Mutating an antibody Fv against a ribonuclease P protein

Our target is the ribonuclease P protein component from Saganbacteria: MKNKEFEEVYNQGQRFYSTFFTFVVLRSDCFAWGFVISKKHGSAVCRNKIKRRLRSIVDKIKGSLSNPFRVIVIPKPGINKFKFGELVEKFIEATRKAKLIS

We start from this Fv, numbered sequentially along each chain: VH: QVQLQESGGDLVKPGGSLRLSCAASGFDDDADDMNWVRQAPGKGLEWLSSIFIMFGFTNYADSVKGRFTISRDNAKNSLYLQMNSLRAEDTAVYYCARTDGSIGYGPVLVYWGQGTLVTVSS VL: QSALTQPPSASGSPGQSVTISCTGTSSIIGNYDYLSWYQQHPGKAPKLMIYEVSKRPSGVPDRFSGSKSGNTASLTVSGLQAEDEADYFCSSLGTNNRWVFGGGTKLTVL

Folding the sequences together gives this model.
């Protein structure tokens, strides 16, 4: 997601809150994903690891989405303690709350 | 200790300009929104503008768009509001306010300064 | 007129419960959980009391509670105390990530 697209989603998207994520969602004609990883998650190395794990989850669920959206994913501190399977479960809860899965 | 402190409120004539500052201390994260909110004497709260600290994304209320400009200096942990073409109805106490990204929701103003008074009068 | 409508005043006696309403639209209240409540004593900055409709930040007593039904959110103050006398504002996000405040309710403790 390019910086101008990122700003558009941030300013015009709807916010959906879950226990470990905030999703900012804007209806679109294509799928795009962006990530906001707070410094509260730790070092740049830790934040890059979180980003890679979340991108892996997004890649796994793309085929389950019925309508195209552009989404900013904002994880809350504490998600780096989860094993990948647990992180997937928390991410899916957030996608349901944000009505990304029909 | 987390703290927000506004400054720069003054008496100005209609059509004039004024720049408000907000000094932030005790914050070490940039995944927050900073905001300006005003309150006219004896009236309610009015949101004016926001900036997302990490990327500098700005937003404005229609009442001030084109006249007011929000900006930040991340190195100084400071927020600014440049106010141009001031009108009598801009007379208010101006607050800066900040979200808390660790809670993970943007529409919650967790931290507030004490406010600075702007008076626009002939 | 504000997009969030509050009664201008409310009152109760010490120890009673009082409820303050905040009415908006489905796009502001009904479909989303953005709603928060702020308390403001005279000459002071607002203080966050409730967020996400019903959650209390640390340090806010549990006698403050929030709920919503349809397009109306409610702040309930139980066990009313003299220090609860203040102005109360609801707030939510409107369209285009713009914040909206209600007009405020002055709560008087009799």
């Amino acid at each position: 997601m390019k910086n101008k697209e990122f700003e558009e989603v941030y300013n015009q998207g709807q916010r959906f809150y879950s226990t470990f994520f905030t999703f900012v969602v804007l209806r679109s004609d294509c799928f795009a994903w962006g990530f906001v990883i707070s410094k509260k998650h730790g070092s740049a190395v830790c934040r890059n690891k979180i980003k890679r794990r979340l991108r892996s989850i997004v890649d796994k669920i793309k085929g389950s989405l019925s309508n195209p959206f552009r989404v900013i994913v904002i994880p809350k501190p504490g998600i780096n303690k989860f094993k990948f399977g647990e992180l997937v479960e928390k991410f899916i809860e957030a996608t349901r709350k944000a009505k990304l899965i029909s | 200790q987390v703290q927000l402190q506004e400054s720069g409120g003054d008496l100005v004539k209609p059509g004039g300009s004024l720049r408000l500052s907000c000094a932030a201390s005790g914050f070490d994260d940039d995944a927050d929104d900073m905001n300006w909110v005003r309150q006219a004497p004896g009236k309610g709260l009015e949101w004016l503008s926001s900036i997302f600290i990490m990327f500098g994304f700005t937003n404005y209320a229609d009442s001030v768009k084109g006249r007011f400009t929000i900006s930040r200096d991340n190195a100084k942990n400071s927020l600014y509001l440049q106010m141009n073409s001031l009108r009598a109805e801009d007379t208010a106490v101006y607050y800066c306010a900040r979200t808390d990204g660790s809670i993970g929701y943007g529409p919650v103003l967790v931290y507030w300064g004490q406010g600075t008074l702007v008076t626009v009068s002939s | 007129q504000s997009a969030l409508t509050q009664p201008p005043s409310a009152s109760g006696s010490p120890g009673q419960s009082v409820t303050i309403s905040c009415t908006g639209t489905s796009s502001i209240i009904g479909n989303y959980d953005y709603l928060s409540w702020y308390q403001q004593h005279p000459g002071k900055a607002p203080k966050l009391m409730i967020y996400e409709v019903s959650k209390r930040p640390s340090g806010v007593p549990d006698r403050f509670s929030g709920s919503k039904s349809g397009n109306t959110a409610s702040l309930t103050v139980s066990g009313l105390q003299a220090e609860d006398e203040a102005d109360y504002f609801c707030s939510s996000l409107g369209t285009n990530n713009r914040w909206v405040f209600g007009g405020g309710t002055k709560l008087t403790v009799l």

Every structure and binding outcome here comes from computation, not measurement.

We begin with HC F57W and LC D33S/Y34W/L93F. HC and LC mark the antibody's heavy and light chains; unmarked residues are the target's. HC F57 lies against F6, E7 and Y10. LC Y34 contacts R15 and Y17 and hydrogen-bonds to the R15 backbone, while LC D33 grazes Y17 and LC L93 grazes R15. Predicted affinity is lower, so the start remains our working design. HC W57 adds I72 and LC F93 settles against R15, but LC W34 loses its hold on R15, which may outweigh those gains.

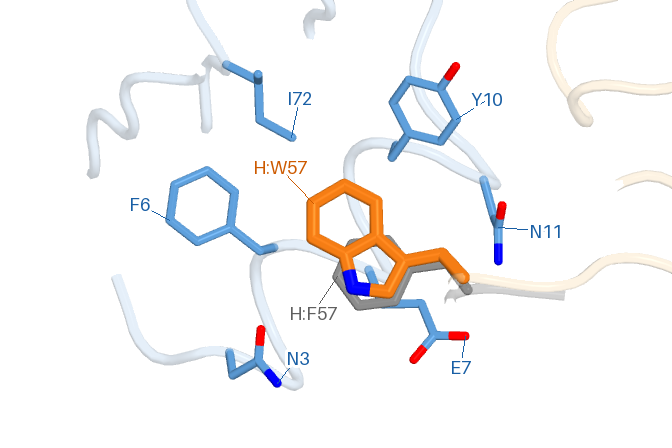
HC F57W near F6, Y10 and I72, with the old side chain gray, the new one orange and target residues blue. Throughout, dashed lines are the polar contacts of just the one model drawn; some don't hold up in repeat predictions, and the text doesn't count them.

Next, HC F57L/G106S changes the ring on F6, E7 and Y10, and a glycine that brushes Y17. This mutant comes out far behind in the prediction. It has no reliable bound structure, so we cannot trace the cause.

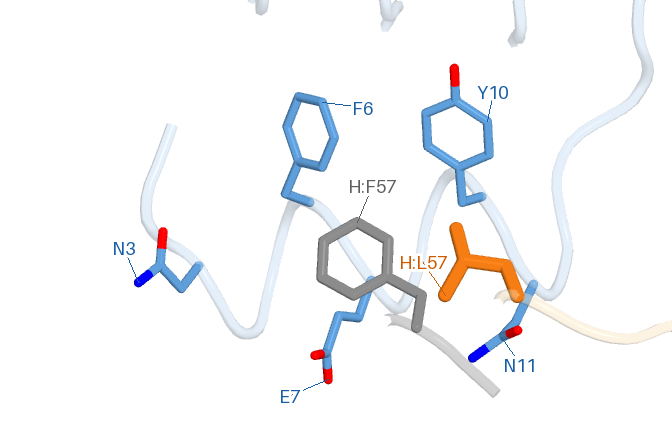
HC F57L beside F6, E7 and Y10.

Now take HC F52W/F57H/P107V with LC N97L. Besides HC F57, this replaces HC F52 on Y10 and V36, HC P107 on Y17, and LC N97, which hydrogen-bonds to N11 and R15. The predicted effect is strongly negative. Placement becomes uncertain, perhaps because so much of the interface changes together.

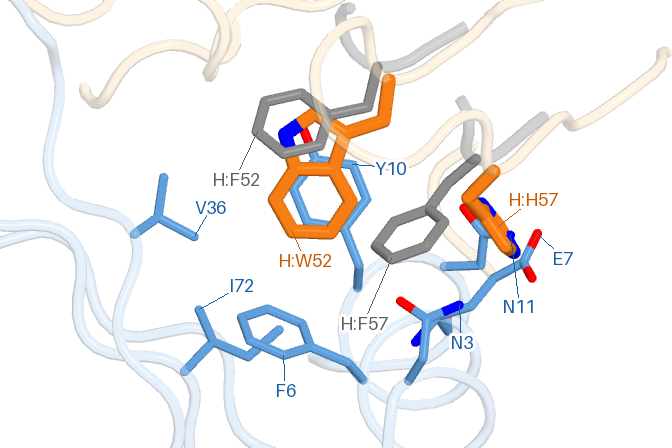
HC F52W/F57H laid onto the earlier pose, near F6, Y10 and V36.

HC D29Q/F57R with LC N97E revisits two of those sites and adds HC D29, which hydrogen-bonds to S38 and the K39 backbone and leans on K40. This is expected to reduce affinity sharply. No dependable pose emerges, though arginine could plausibly be a poor partner for the greasy F6 patch.

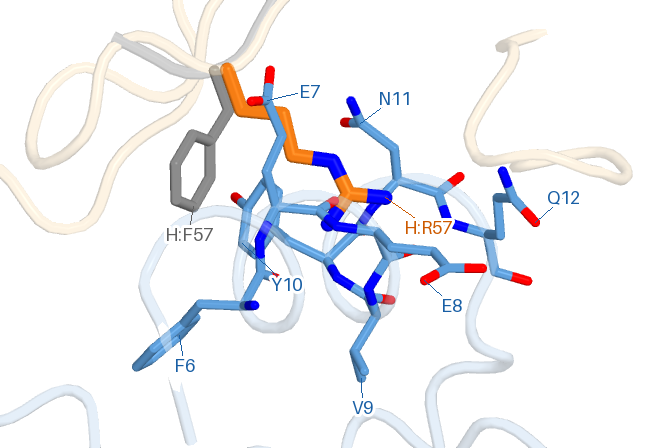
HC F57R laid onto the earlier pose, near F6, E7 and Y10.

In HC D29P/D30T with LC Y34V, we replace the aspartates along S38 to K40 and the tyrosine on R15 and Y17. Predicted affinity is much lower. The contacts are unresolved; proline may distort CDR-H1.

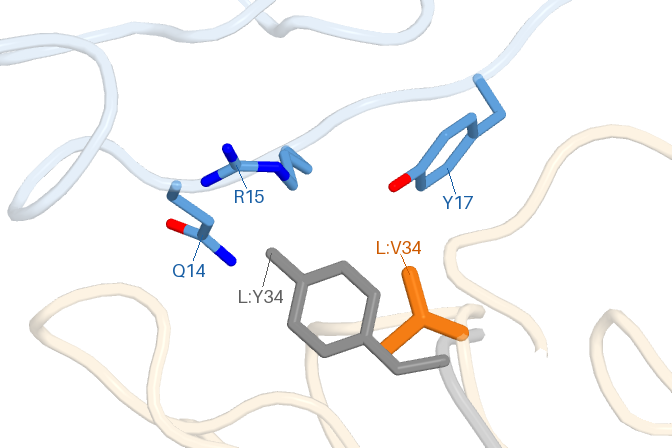
LC Y34V beside Q14, R15 and Y17.

What about HC D28N/D29G/G106L with LC L93F? HC D29 bonds to S38 and K39, whereas HC D28, HC G106 and LC L93 only skim K39, Y17 and R15, respectively. The predicted effect is negative. In a shifted pose, the HC N28 backbone bonds to K40, HC L106 meets F16 and LC F93 meets R15. Losing the HC D29 bonds, and the one from HC T58 to N11, probably costs more.

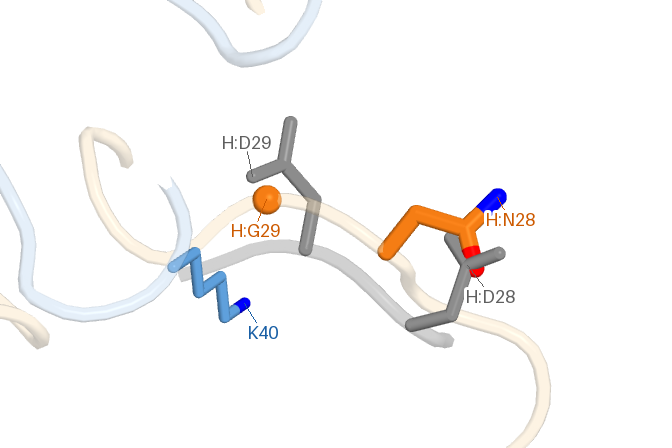
HC D28N/D29G near K40, with the old binder laid onto the new pose.

HC F57L/G101S/Y105W with LC L93I changes the ring on F6, E7 and Y10 along with some glancing contacts: HC G101 with K40, HC Y105 with Y17 and T22, and LC L93 with R15. It comes out far behind in the prediction, without a trustworthy structure to explain why.

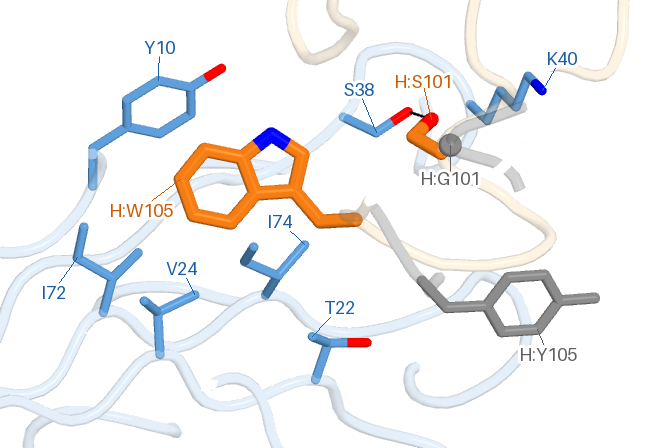
HC G101S/Y105W among T22, K40 and I74.

With HC F52Y/G106F, we alter the ring on Y10 and V36 and the glycine near Y17. Predicted affinity is essentially unchanged, and we keep the working design. The pose moves: HC Y52 retains Y10 but leaves V36, and HC F106 finds F16. Gains and losses seem to cancel.

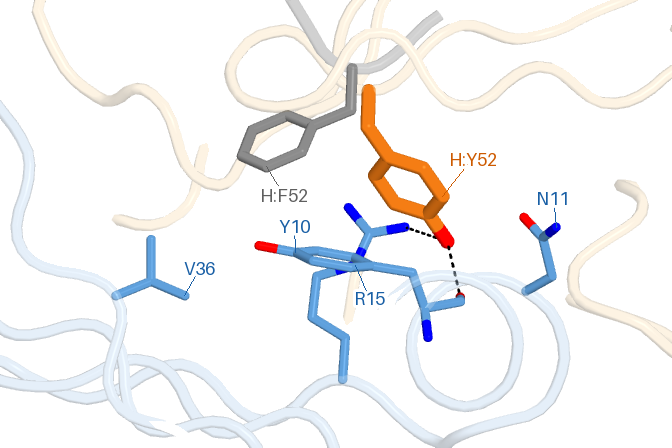
HC F52Y near Y10, R15 and V36.

HC A31M/F57L enlarges an alanine resting on S38 and removes the ring from F6, E7 and Y10. The predicted effect is strongly negative, with no clear pose. HC F57L keeps appearing in large losses, which makes it suspect, although we never see it alone.

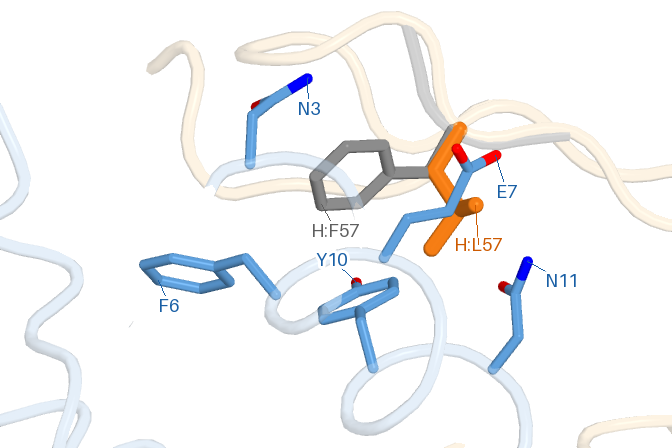
HC F57L laid onto the earlier pose, beside F6, E7 and Y10.

Consider HC D29W/D33W with LC Y32I/E52Y. HC D29 hydrogen-bonds to S38 and K39, HC D33 to Y10 and LC Y32 to Q14, while LC E52 touches Y17. These mutations are expected to reduce affinity greatly. The complex is uncertain, but tryptophans may be too bulky for the aspartate sites.

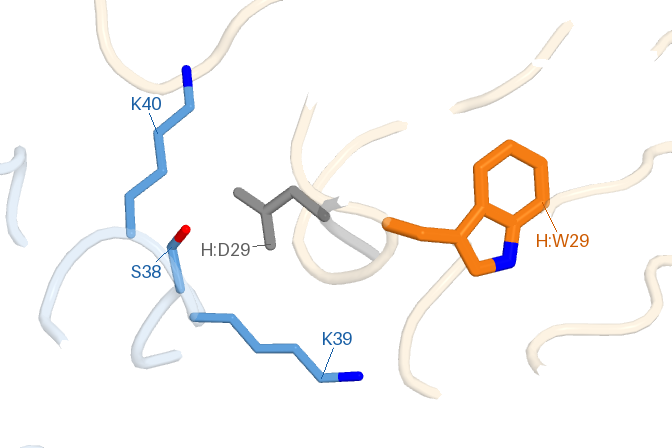
HC D29W beside S38, K39 and K40.

HC D28N/D29E changes the aspartate that grazes K39 and its neighbor bonded to S38 and K39. It comes out behind in the prediction. HC N28 has no lasting contact, and HC E29 only brushes S38. Glutamate keeps the charge, so side-chain length seems to matter here.

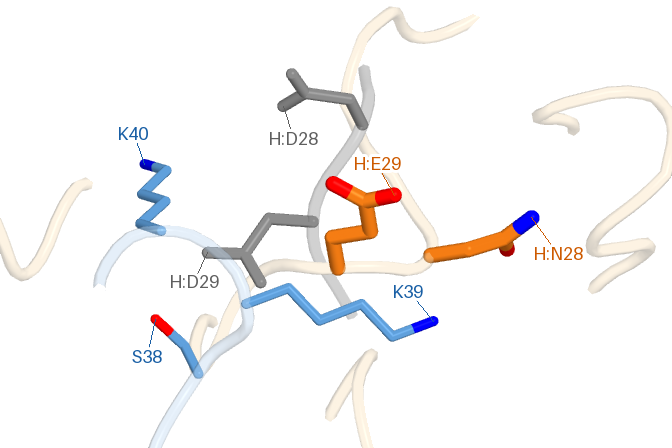
HC D28N/D29E alongside S38, K39 and K40.

HC F57T with LC Y34V swaps out two aromatics, one on F6, E7 and Y10, the other on R15 and Y17. The predicted effect is about neutral, and the working design stays. HC T57 keeps E7 and Y10, and LC V34 keeps Y17. HC F52 picks up F6, possibly covering for the missing ring.

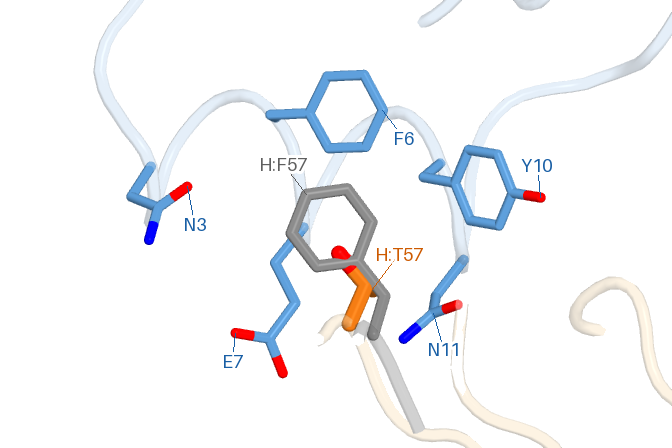
HC F57T near F6, E7 and Y10.

HC D33M/F57H with LC Y34Q changes those same aromatics plus the aspartate bonded to Y10. Predicted affinity is lower. The antibody shifts, HC M33 disengages, HC H57 moves to N11, and LC Q34 bonds to the Y17 backbone. A looser grip on Y10 is a likely cause.

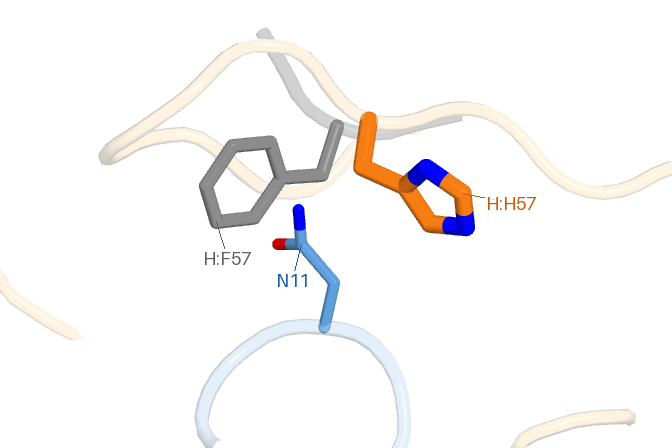
HC F57H near N11, with the old binder laid onto the new pose.

In HC D33S/F57R/Y105K, we again replace those partners of Y10, now with the tyrosine that skims Y17 and T22. The mutant falls far behind in the prediction and cannot be placed reliably. Added positive charge may suit this lysine-rich target poorly.

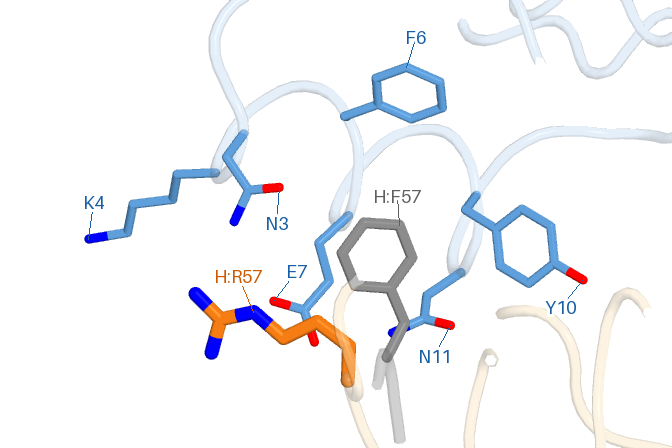
HC F57R laid onto the earlier pose, near K4, F6, E7 and Y10.

Now comes HC D29N/S102L/G106A with LC N96T. HC D29 holds S38 to K40; the others make faint contacts, HC S102 with K40 and P77, HC G106 with Y17, and LC N96 with N11 and Q12. Predicted affinity is much higher, and this becomes the working design.

HC N29, about the size of aspartate, keeps the S38 bond. HC L102 rests on K40 and HC A106 on Y17, while LC T96 only grazes R15 and Y17. New bonds join HC D30 to S38 and the HC Y105 backbone to K76, although LC Y34 releases R15. Nonpolar packing against the lysine's carbon chain and the tyrosine ring may help, but we cannot credit any single mutation.

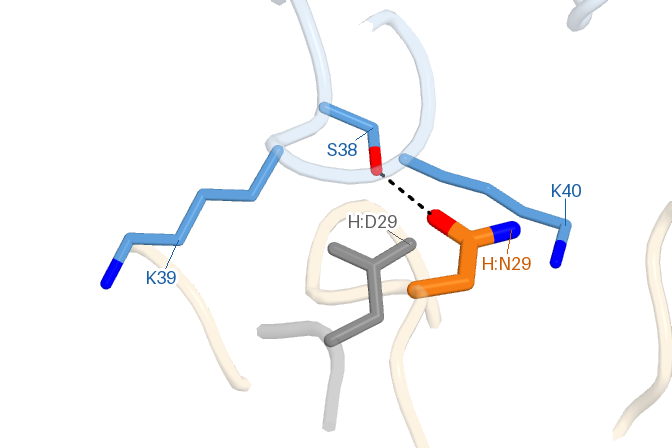
HC D29N beside S38, K39 and K40.

On that background we make HC Y105D with LC T95N. HC Y105 now touches Y17 and S18, LC T95 touches Q14 and R15, and their backbones bond to K76 and R15, respectively. The predicted effect is positive, so both mutations carry forward. The contacts hardly explain it: they persist, except that LC N95 no longer packs against R15. A negative charge near K76 might contribute.

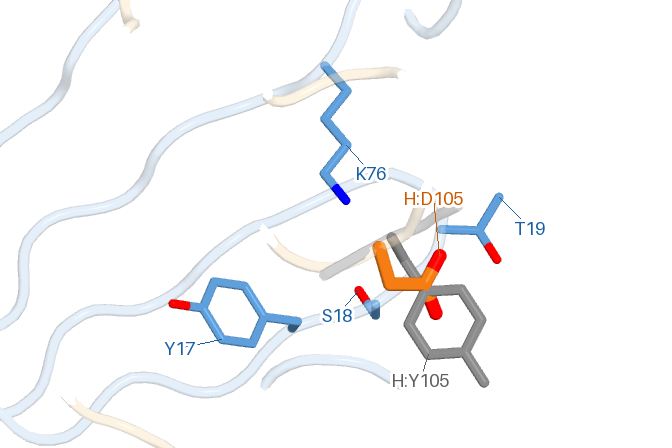
HC Y105D near Y17, S18 and K76.

Then we try HC F57W/I103L with LC Y34K. HC F57 still covers F6, E7 and Y10, HC I103 has no stable contact, and LC Y34 now touches only Y17. This is expected to enhance affinity, and we keep it. HC W57 retains the old contacts, reaches I72 and hydrogen-bonds to N3, including its backbone. HC L103 stays disengaged, LC K34 lies on Y17, and LC N97 regains contact with N11 and R15. Tryptophan's larger ring and its NH offer a plausible explanation, yet HC F57W was also in our first mutant, so the accompanying changes appear to matter.

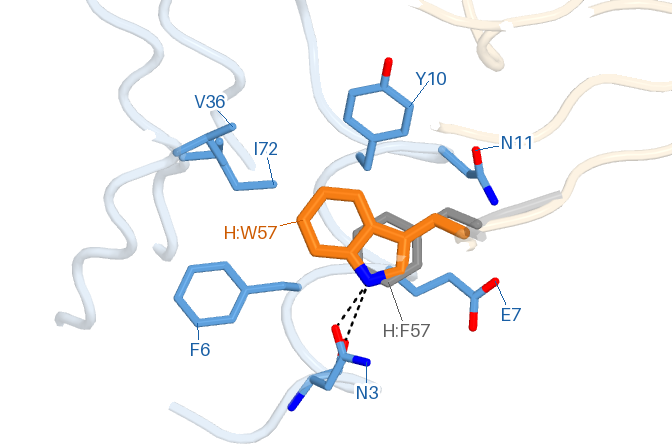
HC F57W among N3, F6, E7, Y10 and I72.

That gives our best design, far ahead of the start in the prediction and with a confidently modelled interface: VH: QVQLQESGGDLVKPGGSLRLSCAASGFDNDADDMNWVRQAPGKGLEWLSSIFIMFGWTNYADSVKGRFTISRDNAKNSLYLQMNSLRAEDTAVYYCARTDGLLGDAPVLVYWGQGTLVTVSS VL: QSALTQPPSASGSPGQSVTISCTGTSSIIGNYDKLSWYQQHPGKAPKLMIYEVSKRPSGVPDRFSGSKSGNTASLTVSGLQAEDEADYFCSSLGNTNRWVFGGGTKLTVL

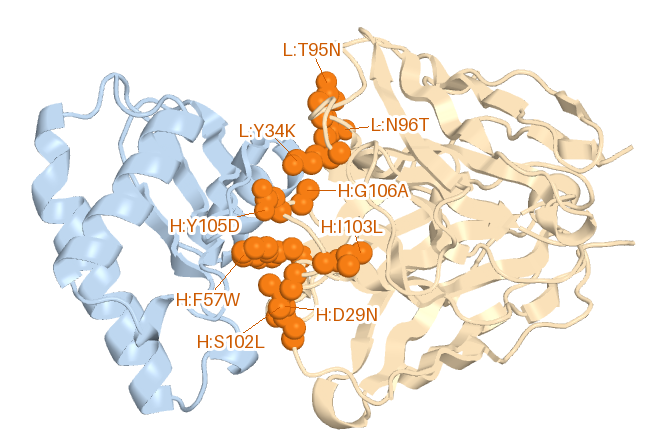
The whole final complex, with the target pale blue, the binder pale orange and side chains that differ from the start as orange spheres.

So what does this target want? The predictions favor aromatics over F6, Y10, V36 and I72, with tryptophan at HC 57 and phenylalanine at HC 52, supported by HC M54 and HC F55. They favor short polar or acidic side chains at HC 28 to 30 along S38 to K40, aspartate at HC 33 for Y10, and asparagine at LC 97 for N11 and R15. In CDR-H3, they favor leucine at HC 102 against K40, K76 and P77, aspartate at HC 105 near K76, and compact nonpolar residues at HC 106 and 107 on Y17, which LC K34 also touches.

They argue against leucine, histidine or arginine at HC 57, against departing from aspartate's size at HC 29, and against replacing HC D33 or LC N97. Because every mutation comes with others, these are predicted preferences drawn from combinations.